Biochemist: The target is a group 1 truncated hemoglobin, a small heme-binding globin, from a Cloacimonadota bacterium. Target sequence: MKEKKESLFKRIGGRKTLQKVHKLFYDKLFLHPWLKLFFQDTFRPQIENQQTDFMTNAMGGFILFVGKPPIPTHINMNITTEIFDLRHNILKETILECGVNDKLAKEWLKIDYAFRAAICKKDVSECIKKHDNDKILDFKKPLNA
The binder is an antibody Fv, numbered sequentially along each chain. Starting heavy and light chains: VH: QVQLLESGAVLARPGTSVKISCKASGFTFTNSQTHWVKQRPGQGLEWIGGNDAGKDNTMYDPKFQGRVTITADTSTSTVFMELSSLRSEDTAVYYCARPGGGYLVYWGQGTLVTVSS VL: DIQMTQSPSSLSASVGDRVTITCKASQDISDALSWYQQKPEKAPKSLIYYASNLQDGVPSRFSGSGSGTDYTLTISSLQPEDFATYYCLQSYDDLPTFGGGTKVEIK

Computed backbone of the complex, before any changes:
């Protein structure tokens, strides 16, 4: 059997590292005056698991459930480039705080940034409800943010 | 509707190899993972390994490392599992399974491998 | 390896009974747990994913609960078609492991 090239997932320290980063990441997001508004109806352990599973797969790790794809997950959210970039910078900060070296952090952030164009919307008119009773999530920047 | 069809039952001698196939049909999912699960007669389920054909990525349970090889032919939507150096305890039903809107949602009918001396 | 201890290994119950099956993980698996039903000589059928999410097409009498290391599958009112063996599966790490199974038999 021929050994495969070591994945980014293994090189960053596997699921343990992802969970450490995502726990701190969502600590920051849930306290952020603007970004927290997108999580009002969210159960935090569920979203941490989904983000961890998605990134495991995206980093070449192996996982039975790969999480929900980014585009359908954000289809009802007005994620502008400003909001995405704010979240992306918080992720960068968090990865580094958790002790991931600069090279590996850049590889991780490249994966995250690759979804920018697909997730970002020009305005709320690009948001879609999956069901009639779904909410459209559109929050203007708070005055004190 | 997604269907997984496995190759037919196999009778093998100890020390030989077996290769079984799992063909997907009606499949429109973006997830390209296929997993293999072993069940010995009267026993529980045991994960063997899995393959993500879209990423050319394969993972094995260490108990089977070195004896199992999972490969995929994406042009025919078929995944293969080869088990070498067969032993009597390899007598089992082997299922292929794939994710859907959850974990292992789609299952093949199972392939009985019988190893007899 | 994350070990999954499933209990009981078997139980006898009557139609209409409430049935509870548990899985205990050797470490926190953060809801990365699924439940399967298997009837004799059939492939397993997915019931529950992420500990508590009901798979499409599964009757609402099935439910999953728990967190951390302790997880439960409940059948609120057992039906004749529910006599089967039930398995949990953890998918927390890159080495998924099944519980030993629980055979639900007619009393």
């Amino acid at each position: 059997m021929k050994e495969k090239k070591e994945s980014l997932f293994k090189r960053i320290g596997g699921r343990k590292t992802l969970q450490k980063v995502h726990k701190l990441f969502y600590d920051k997001l849930f306290l952020h005056p603007w970004l927290k508004l997108f999580f009002q109806d969210t159960f935090r352990p569920q979203i941490e698991n989904q983000q961890t599973d998605f990134m495991t797969n995206a980093m070449g790790g192996f996982i039975l459930f790969v999480g929900k794809p980014p585009i359908p997950t954000h289809i009802n959210m007005n994620i502008t480039t400003e909001i995405f970039d704010l979240r992306h910078n918080i992720l960068k900060e968090t990865i580094l705080e958790c002790g991931v070296n600069d090279k590996l952090a850049k590889e991780w952030l490249k994966i995250d940034y690759a979804f920018r164009a697909a997730i970002c919307k020009k305005d709320v008119s690009e948001c879609i409800k999956k069901h009639d009773n779904d909410k459209i999530l559109d929050f203007k920047k708070p005055l004190n943010a | 509707q997604v269907q997984l069809l496995e190759s037919g039952a196999v009778l093998a001698r100890p020390g030989t190899s077996v290769k079984i196939s799992c063909k997907a049909s009606g499949f429109t999912f973006t997830n390209s993972q296929t997993h293999w699960v072993k069940q010995r007669p009267g026993q529980g389920l045991e994960w063997i390994g899995g393959n993500d054909a879209g990423k050319d990525n394969t993972m094995y349970d260490p108990k089977f490392q070195g004896r199992v090889t999972i490969t995929a032919d994406t042009s025919t939507s078929t995944v293969f599992m080869e088990l070498s150096s067969l032993r009597s305890e390899d007598t089992a039903v082997y299922y292929c399974a794939r994710p859907g809107g959850g974990y292992l949602v789609y299952w093949g009918q199972g392939t009985l491998v019988t190893v007899s001396s | 390896d994350i070990q999954m201890t499933q209990s009981p290994s078997s139980l006898s119950a009557s139609v209409g009974d409430r049935v509870t099956i548990t899985c205990k993980a050797s470490q926190d698996i953060s809801d990365a747990l699924s439940w399967y039903q298997q009837k004799p000589e059939k492939a397993p059928k997915s019931l529950i994913y992420y500990a508590s999410n009901l798979q499409d097409g599964v009757p609402s009498r099935f439910s999953g609960s728990g967190s951390g290391t302790d997880y439960t599958l409940t059948i609120s009112s057992l039906q004749p078609e529910d006599f089967a063996t039930y398995y949990c599966l953890q998918s927390y790490d890159d080495l998924p492991t099944f519980g030993g199974g629980t055979k639900v038999e007619i009393k």
Where does it sit?

Structural biologist: On a mostly greasy loop, F62 to V66, flanked by helices that offer F9, R15, Q19, N49, D53 and N57. Heavy-chain H35, W47 and M59 pack against the target's F62, while light-chain Y50 and Y92 lie over the helices. Structures and binding effects here are all calculated; nobody has measured them.

Biochemist: Step 1 is light-chain D31→Y, in CDR-L1. D31 only skirts the target's P45, Q46 and N49. Does the substitution make the antibody bind better?

Structural biologist: Yes, predicted binding goes up, so Y31 is carried forward. Y31 packs against the target's F43 and P45. Light-chain Y50 loses its contacts with D53, yet the trade looks favorable, probably because an aromatic ring suits this nonpolar patch better than a charged aspartate.

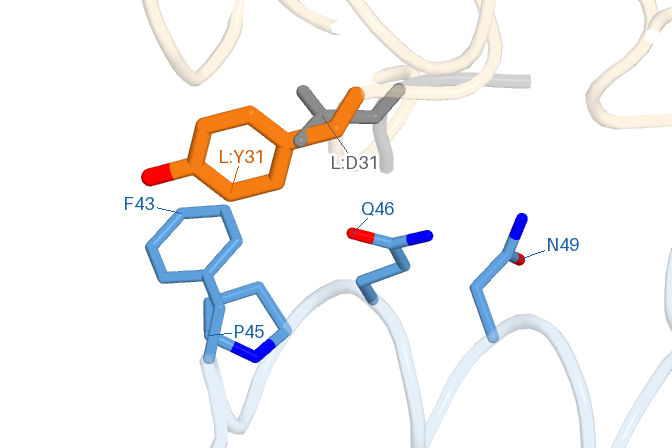
Light-chain D31→Y, with the old side chain in gray, the new one in orange and the target's F43, P45, Q46 and N49 in blue. Dashes in these pictures mark polar contacts in a single prediction; some don't hold up in repeat predictions, and the text doesn't count them.

Biochemist: Step 2 joins heavy-chain G50→F + K55→Y, both in CDR-H2, with light-chain N53→W in CDR-L2. The old residues sit loosely near the target's F62, N57 and Q46, respectively. How would you classify the effect on binding?

Structural biologist: Decreased, and by a lot, in the predictions. The running best stays. The model finds no reliable placement, so there are no new contacts to read. Three large aromatic side chains may simply be too bulky here, but the step can't say which one matters.

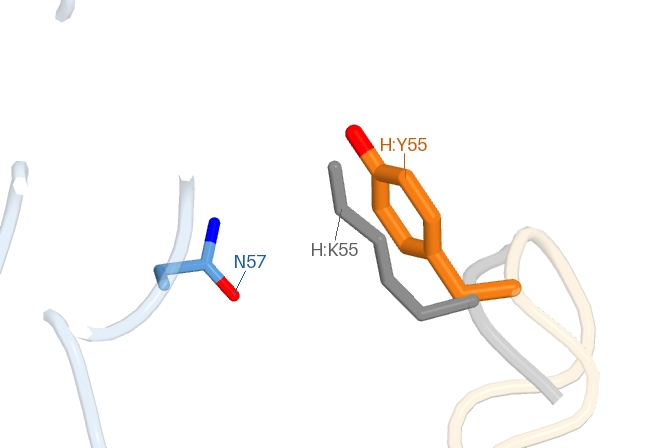
Heavy-chain K55→Y near the target's N57, with the variant laid onto the earlier design's pose.

Biochemist: Step 3 is light-chain A32→I + Y50→L + Y92→A. A32 lies near the target's N49, and Y50 packs on Q46. Y92 packs on Q19 and hydrogen-bonds to it, while its backbone bonds to R15. A gain or a loss?

Structural biologist: A large loss, as modelled, and the running best is unchanged. Again the pose can't be trusted. Alanine at 92 is too small to replace tyrosine's contacts with Q19, which may contribute, but the three substitutions aren't separated.

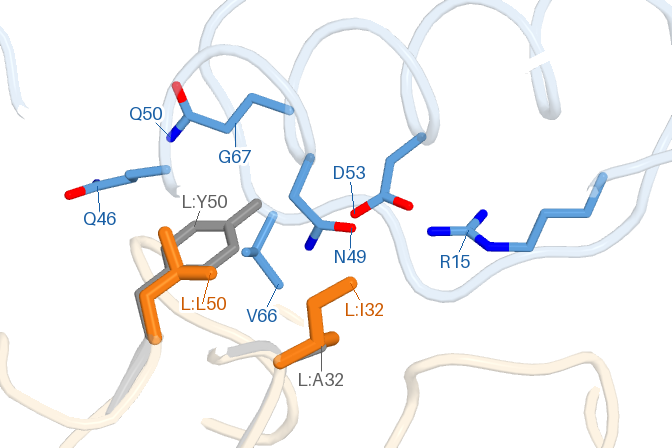
Light-chain Y50→L and A32→I near the target's Q46, N49 and D53, with the variant laid onto the earlier design's pose.

Biochemist: Step 4 tests light-chain Y50→R alone. Y50 packs on the target's Q46. Is it an upgrade?

Structural biologist: No, a predicted downgrade, so Y50 stays. R50 forms a salt bridge with the target's D53 and packs on Q50 and F65. However, heavy-chain Q33 and D52 lose their packing on F62. That lost contact may outweigh the new charge pair.

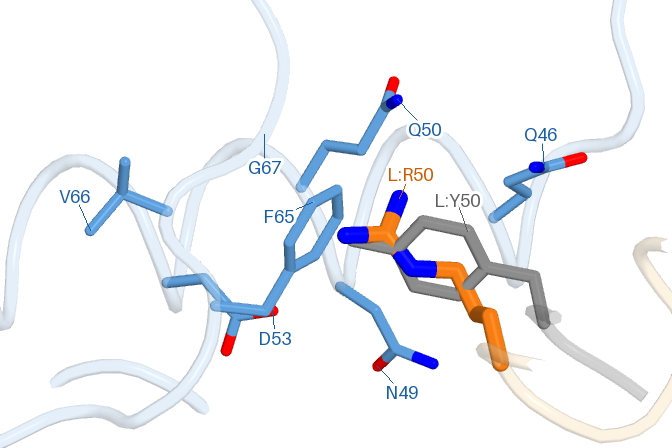
Light-chain Y50→R near the target's Q46, Q50, D53 and F65.

Biochemist: Step 5 is heavy-chain D52→N, in CDR-H2, where D52 packs on the target's F62. How does it stack up against the running best?

Structural biologist: Roughly level by prediction, and it isn't carried forward. N52 still packs on F62 and adds a hydrogen bond to the backbone of G61. Asparagine is close to aspartate in size, which may be why little changes; the extra bond brings no visible benefit.

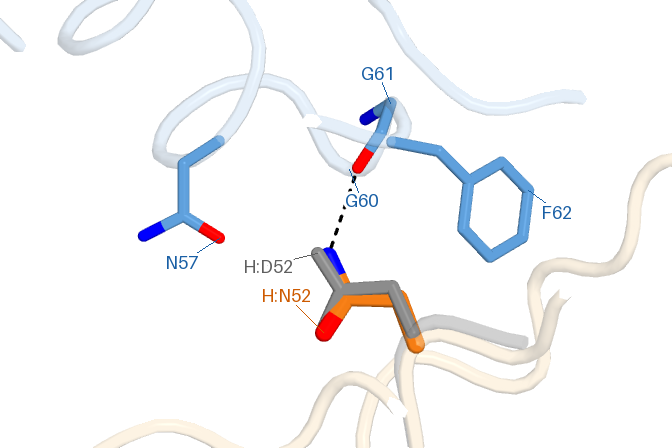
Heavy-chain D52→N near the target's G60, G61 and F62, with the old binder laid onto the new pose.

Biochemist: Step 6 combines heavy-chain Q33→S with light-chain S91→F + Y92→E. Q33 packs on the target's F62 and hydrogen-bonds to the backbone of I63. S91 packs on L64, and Y92 holds R15 and Q19. Helps, hurts, or neutral?

Structural biologist: Hurts, according to the model, and the running best stands. No dependable pose emerges. Serine is shorter than glutamine and may not reach both F62 and I63, though either light-chain change could also be at fault.

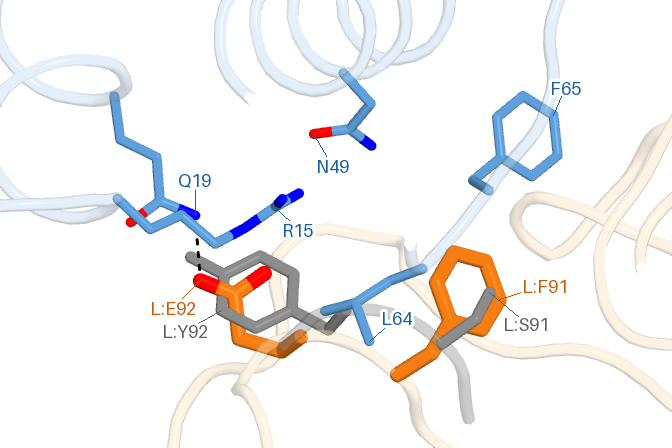
Light-chain Y92→E and S91→F near the target's R15, Q19 and L64.

Biochemist: Step 7 takes light-chain Y92→L by itself, with Y92 still touching R15 and Q19 as before. Does binding improve?

Structural biologist: No, it is expected to stay about the same, and Y92 is kept. L92 retains the backbone hydrogen bond to the target's R15 and packs on that residue, but gives up Q19. Leucine's nonpolar bulk may be enough here, without tyrosine's hydroxyl.

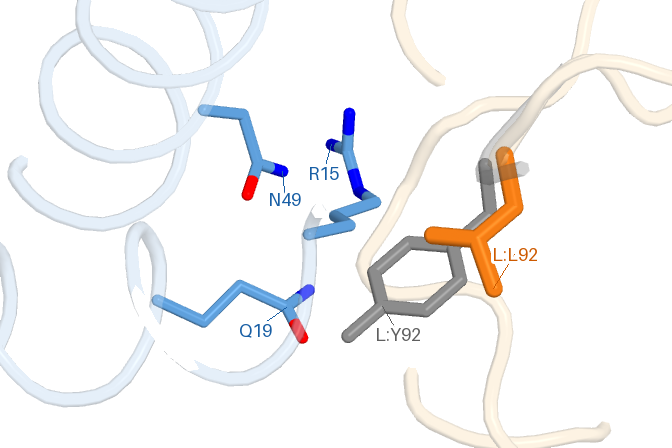
Light-chain Y92→L near the target's R15, Q19 and N49.

Biochemist: Step 8 is heavy-chain N57→T + light-chain A32→K + D93→E. Heavy-chain N57 packs on the target's F62 and hydrogen-bonds to the backbone of G60. A32 is near N49, and D93 is near R15 and I63. Increased, decreased, or unchanged?

Structural biologist: Increased, on the computed ranking, and all three are carried forward. K32 forms a salt bridge with the target's D53 and packs on N49, despite the like charge of nearby R15. T57 and E93 make only loose contact. The new charge pair is a plausible source of the gain, but the step doesn't isolate it.

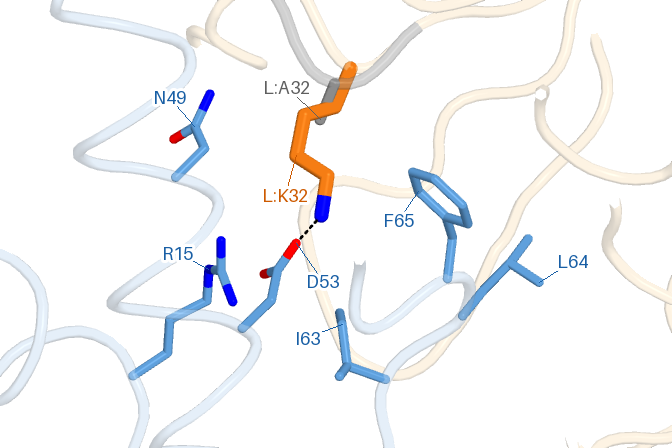
Light-chain A32→K near the target's R15, N49 and D53.

Biochemist: Step 9 is heavy-chain D56→W + light-chain Y31→A + E93→D. D56 has no lasting contact, Y31 packs on the target's F43 and P45, and E93 hovers near R15 and I63. Gain or loss?

Structural biologist: A loss, and a large one in the predictions, so none is kept. The variant's pose is unreliable. Alanine removes the ring that covers F43 and P45, which probably hurts, although tryptophan at 56 is also a drastic change.

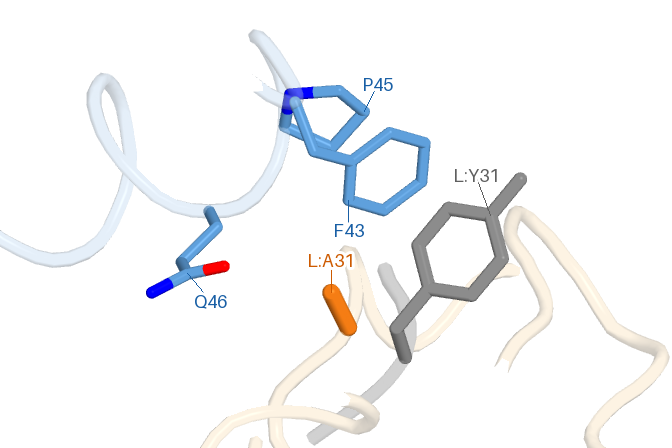
Light-chain Y31→A near the target's F43, P45 and Q46.

Biochemist: Step 10 returns to light-chain position 50 with Y50→Q. Y50 now packs on the target's Q46 and hydrogen-bonds to N49 and to the backbones of P45 and Q46. Is glutamine an upgrade?

Structural biologist: No, more of a sidegrade as computed, and Y50 remains. Q50 makes no lasting contact at all. The contacts don't explain why losing so many costs so little.

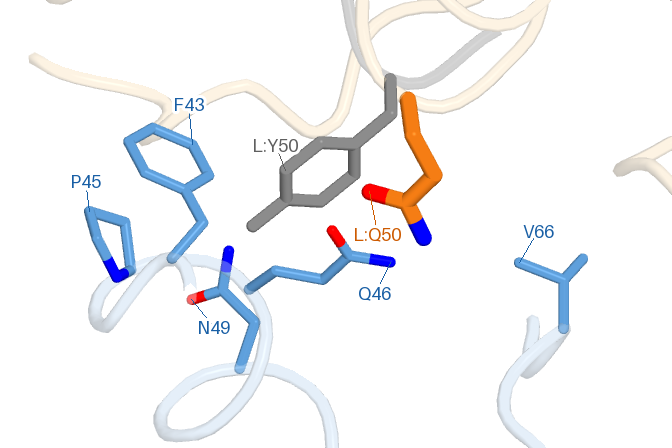
Light-chain Y50→Q near the target's P45, Q46 and N49.

Biochemist: Step 11 is heavy-chain N51→H + G100→Y + light-chain K32→P. N51 sits near the target's F62, G100 touches nothing, and K32 pairs with D53 and packs on N49. How does this variant compare with the running best?

Structural biologist: Far behind it, by prediction, so the running best holds. The binder shifts on the target. P32 can't carry a charge, so the salt bridge to D53 is gone, and light-chain S30 loses its hydrogen bond to N49. That probably contributes, but the heavy-chain changes came along too.

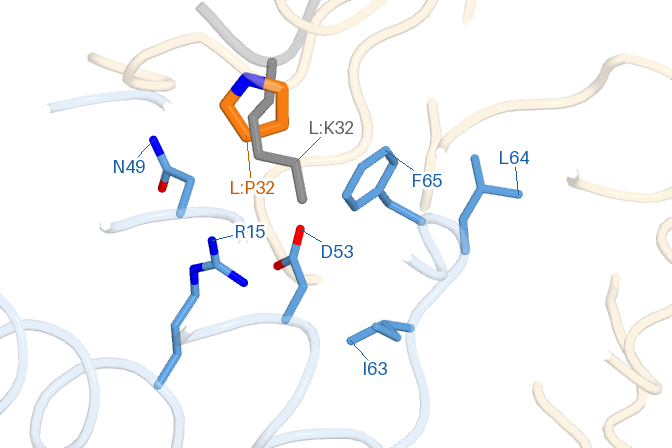
Light-chain K32→P near the target's R15, N49 and D53.

Biochemist: Step 12 is heavy-chain D52→F + light-chain Y50→L + Y92→H. D52 lies near the target's N57 and F62. Y50 bonds to N49 and the P45 and Q46 backbones, and Y92 to R15 and Q19. How do you rate it?

Structural biologist: It hurts badly, the model says, and nothing is carried forward. There is no trustworthy pose to inspect. Phenylalanine is much bulkier than aspartate and may fit poorly at 52, but the blame can't be assigned.

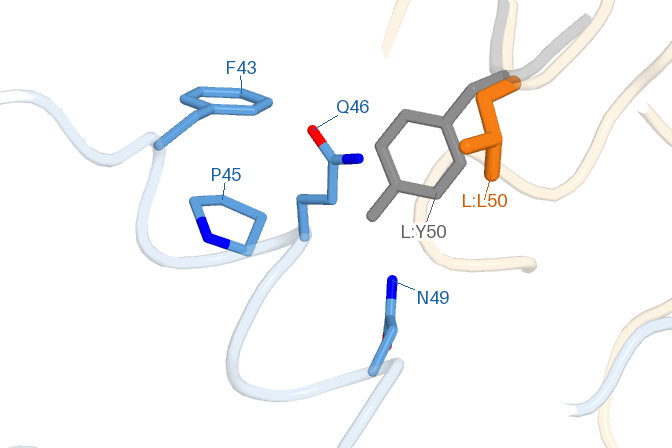
Light-chain Y50→L near the target's P45, Q46 and N49, with the variant laid onto the earlier design's pose.

Biochemist: Step 13 is light-chain D94→E, in CDR-L3. D94 merely approaches the target's F62 and I63. Does the substitution improve binding?

Structural biologist: Yes, binding is predicted to rise, and E94 joins the running best. It now packs on the target's F9. Glutamate keeps the charge but is longer than aspartate, so the added reach is the likely reason.

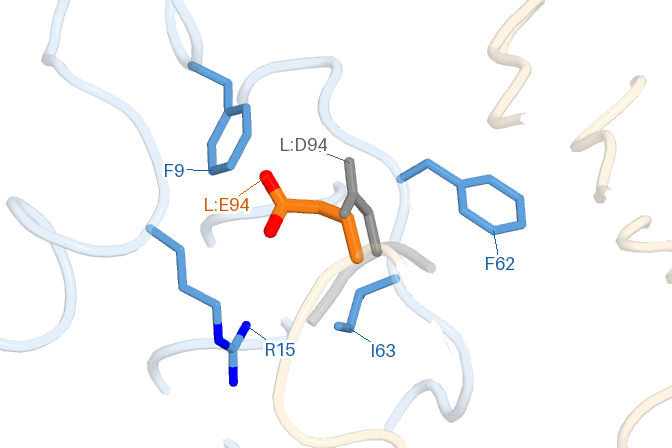
Light-chain D94→E near the target's F9, F62 and I63.

Biochemist: Step 14 is light-chain Q55→M, in CDR-L2, where Q55 touches nothing on the target. What is the effect?

Structural biologist: Unchanged, as far as the predictions show, and Q55 stays. M55 touches nothing either. Light-chain Y50 picks up packing on the target's F43, without a visible payoff.

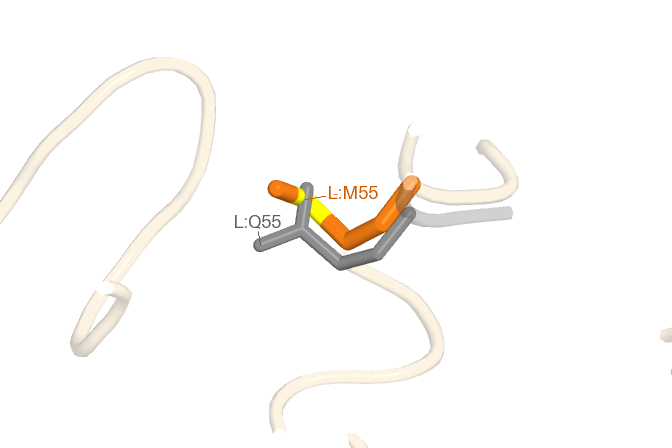
Light-chain Q55→M, with no target residue close enough to be drawn.

Biochemist: Step 15 is heavy-chain Y103→H + light-chain N53→S + P96→N. None of the three old residues has a steady contact. Would this be a gain or a loss?

Structural biologist: A gain, in the modelled ranking, and all three are carried forward. H103 and N96 come near the target's L64, while S53 stays clear. Elsewhere, light-chain E94 gains a hydrogen bond to the backbone of F62, and Y50 packs on V66. These gains may matter more than the new residues' own light contacts, but no single substitution earns the credit.

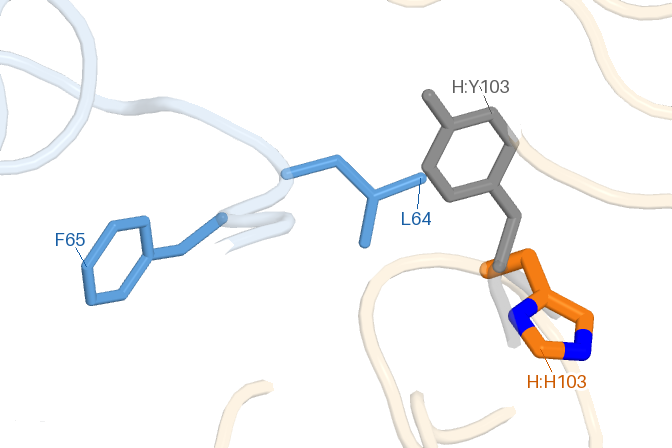
Heavy-chain Y103→H near the target's L64 and F65.

Biochemist: Step 16 is light-chain Y31→N + Y92→K + E94→N. Y31 packs on the target's F43 and P45, Y92 holds R15 and Q19, and E94 packs on F9 and F62 and bonds to the F62 backbone. An upgrade?

Structural biologist: No, a severe downgrade by prediction, and the running best stays. The pose is not dependable. K92 would put a positive charge near the target's R15, a likely problem, though two other contact residues change as well.

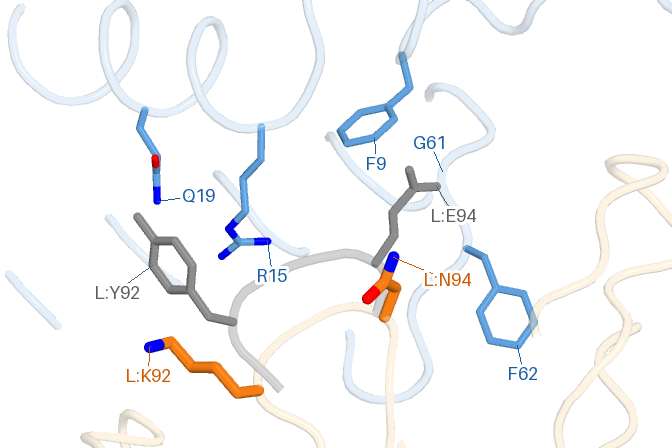
Light-chain Y92→K and E94→N near the target's F9, R15, Q19 and F62.

Biochemist: Step 17 is heavy-chain H35→W + light-chain Y31→W + E94→V. H35 packs on the target's F62; Y31 and E94 have the contacts just described. How does it stack up?

Structural biologist: Far behind the running best, as computed, so it is not adopted. W35 packs on I63 and L64 instead, W31 holds nothing steadily, and V94 keeps F62 but loses F9 and the backbone bond. Valine is short and uncharged, so it can't replace glutamate's polar contact; the larger tryptophans may also disturb the fit.

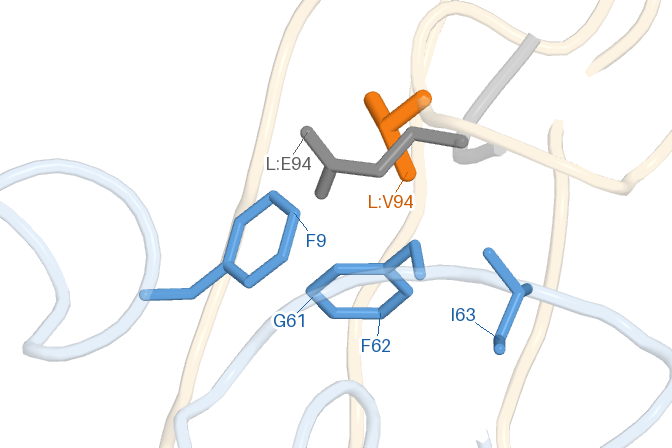
Light-chain E94→V near the target's F9, F62 and I63.

Biochemist: Which design is best overall?

Structural biologist: The one from step 15, predicted to bind far better than the start. It carries heavy-chain N57→T + Y103→H and light-chain D31→Y + A32→K + N53→S + D93→E + D94→E + P96→N. Final heavy and light chains: VH: QVQLLESGAVLARPGTSVKISCKASGFTFTNSQTHWVKQRPGQGLEWIGGNDAGKDTTMYDPKFQGRVTITADTSTSTVFMELSSLRSEDTAVYYCARPGGGHLVYWGQGTLVTVSS VL: DIQMTQSPSSLSASVGDRVTITCKASQDISYKLSWYQQKPEKAPKSLIYYASSLQDGVPSRFSGSGSGTDYTLTISSLQPEDFATYYCLQSYEELNTFGGGTKVEIK

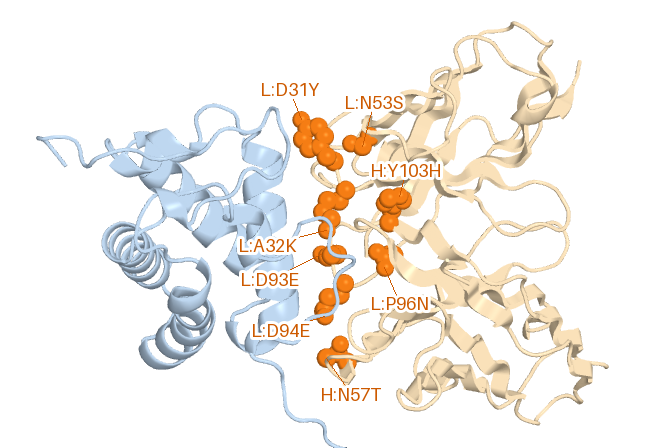
The whole final complex, with the target in pale blue, the binder in pale orange and the side chains that differ from the start as orange spheres.

Biochemist: So what does this target want from a binder?

Structural biologist: The predictions favor a snug cover over the F62 and L64 loop. Heavy-chain Q33, H35, W47, D52 and M59 gather around F62, while P99, L104 and light-chain S91 pack on L64. At 52, asparagine is tolerated; the bulkier phenylalanine appears only in a failed combination.

On the light chain, position 31 favors tyrosine against F43 and P45; alanine, asparagine and tryptophan all appear in combinations that do much worse. Position 32 seems to suit lysine, facing D53, though it was never tested alone. Position 94 favors glutamate, long enough to reach F9 and polar enough to bond to the F62 backbone.

Position 92 accepts tyrosine or leucine, while alanine, glutamate, histidine and lysine appear only in losing combinations. Position 50 tolerates glutamine but not arginine, so a salt bridge alone is no guarantee. What to avoid, then, is bulk forced into the loop's surroundings, and a new charge bought at the expense of packing on F62.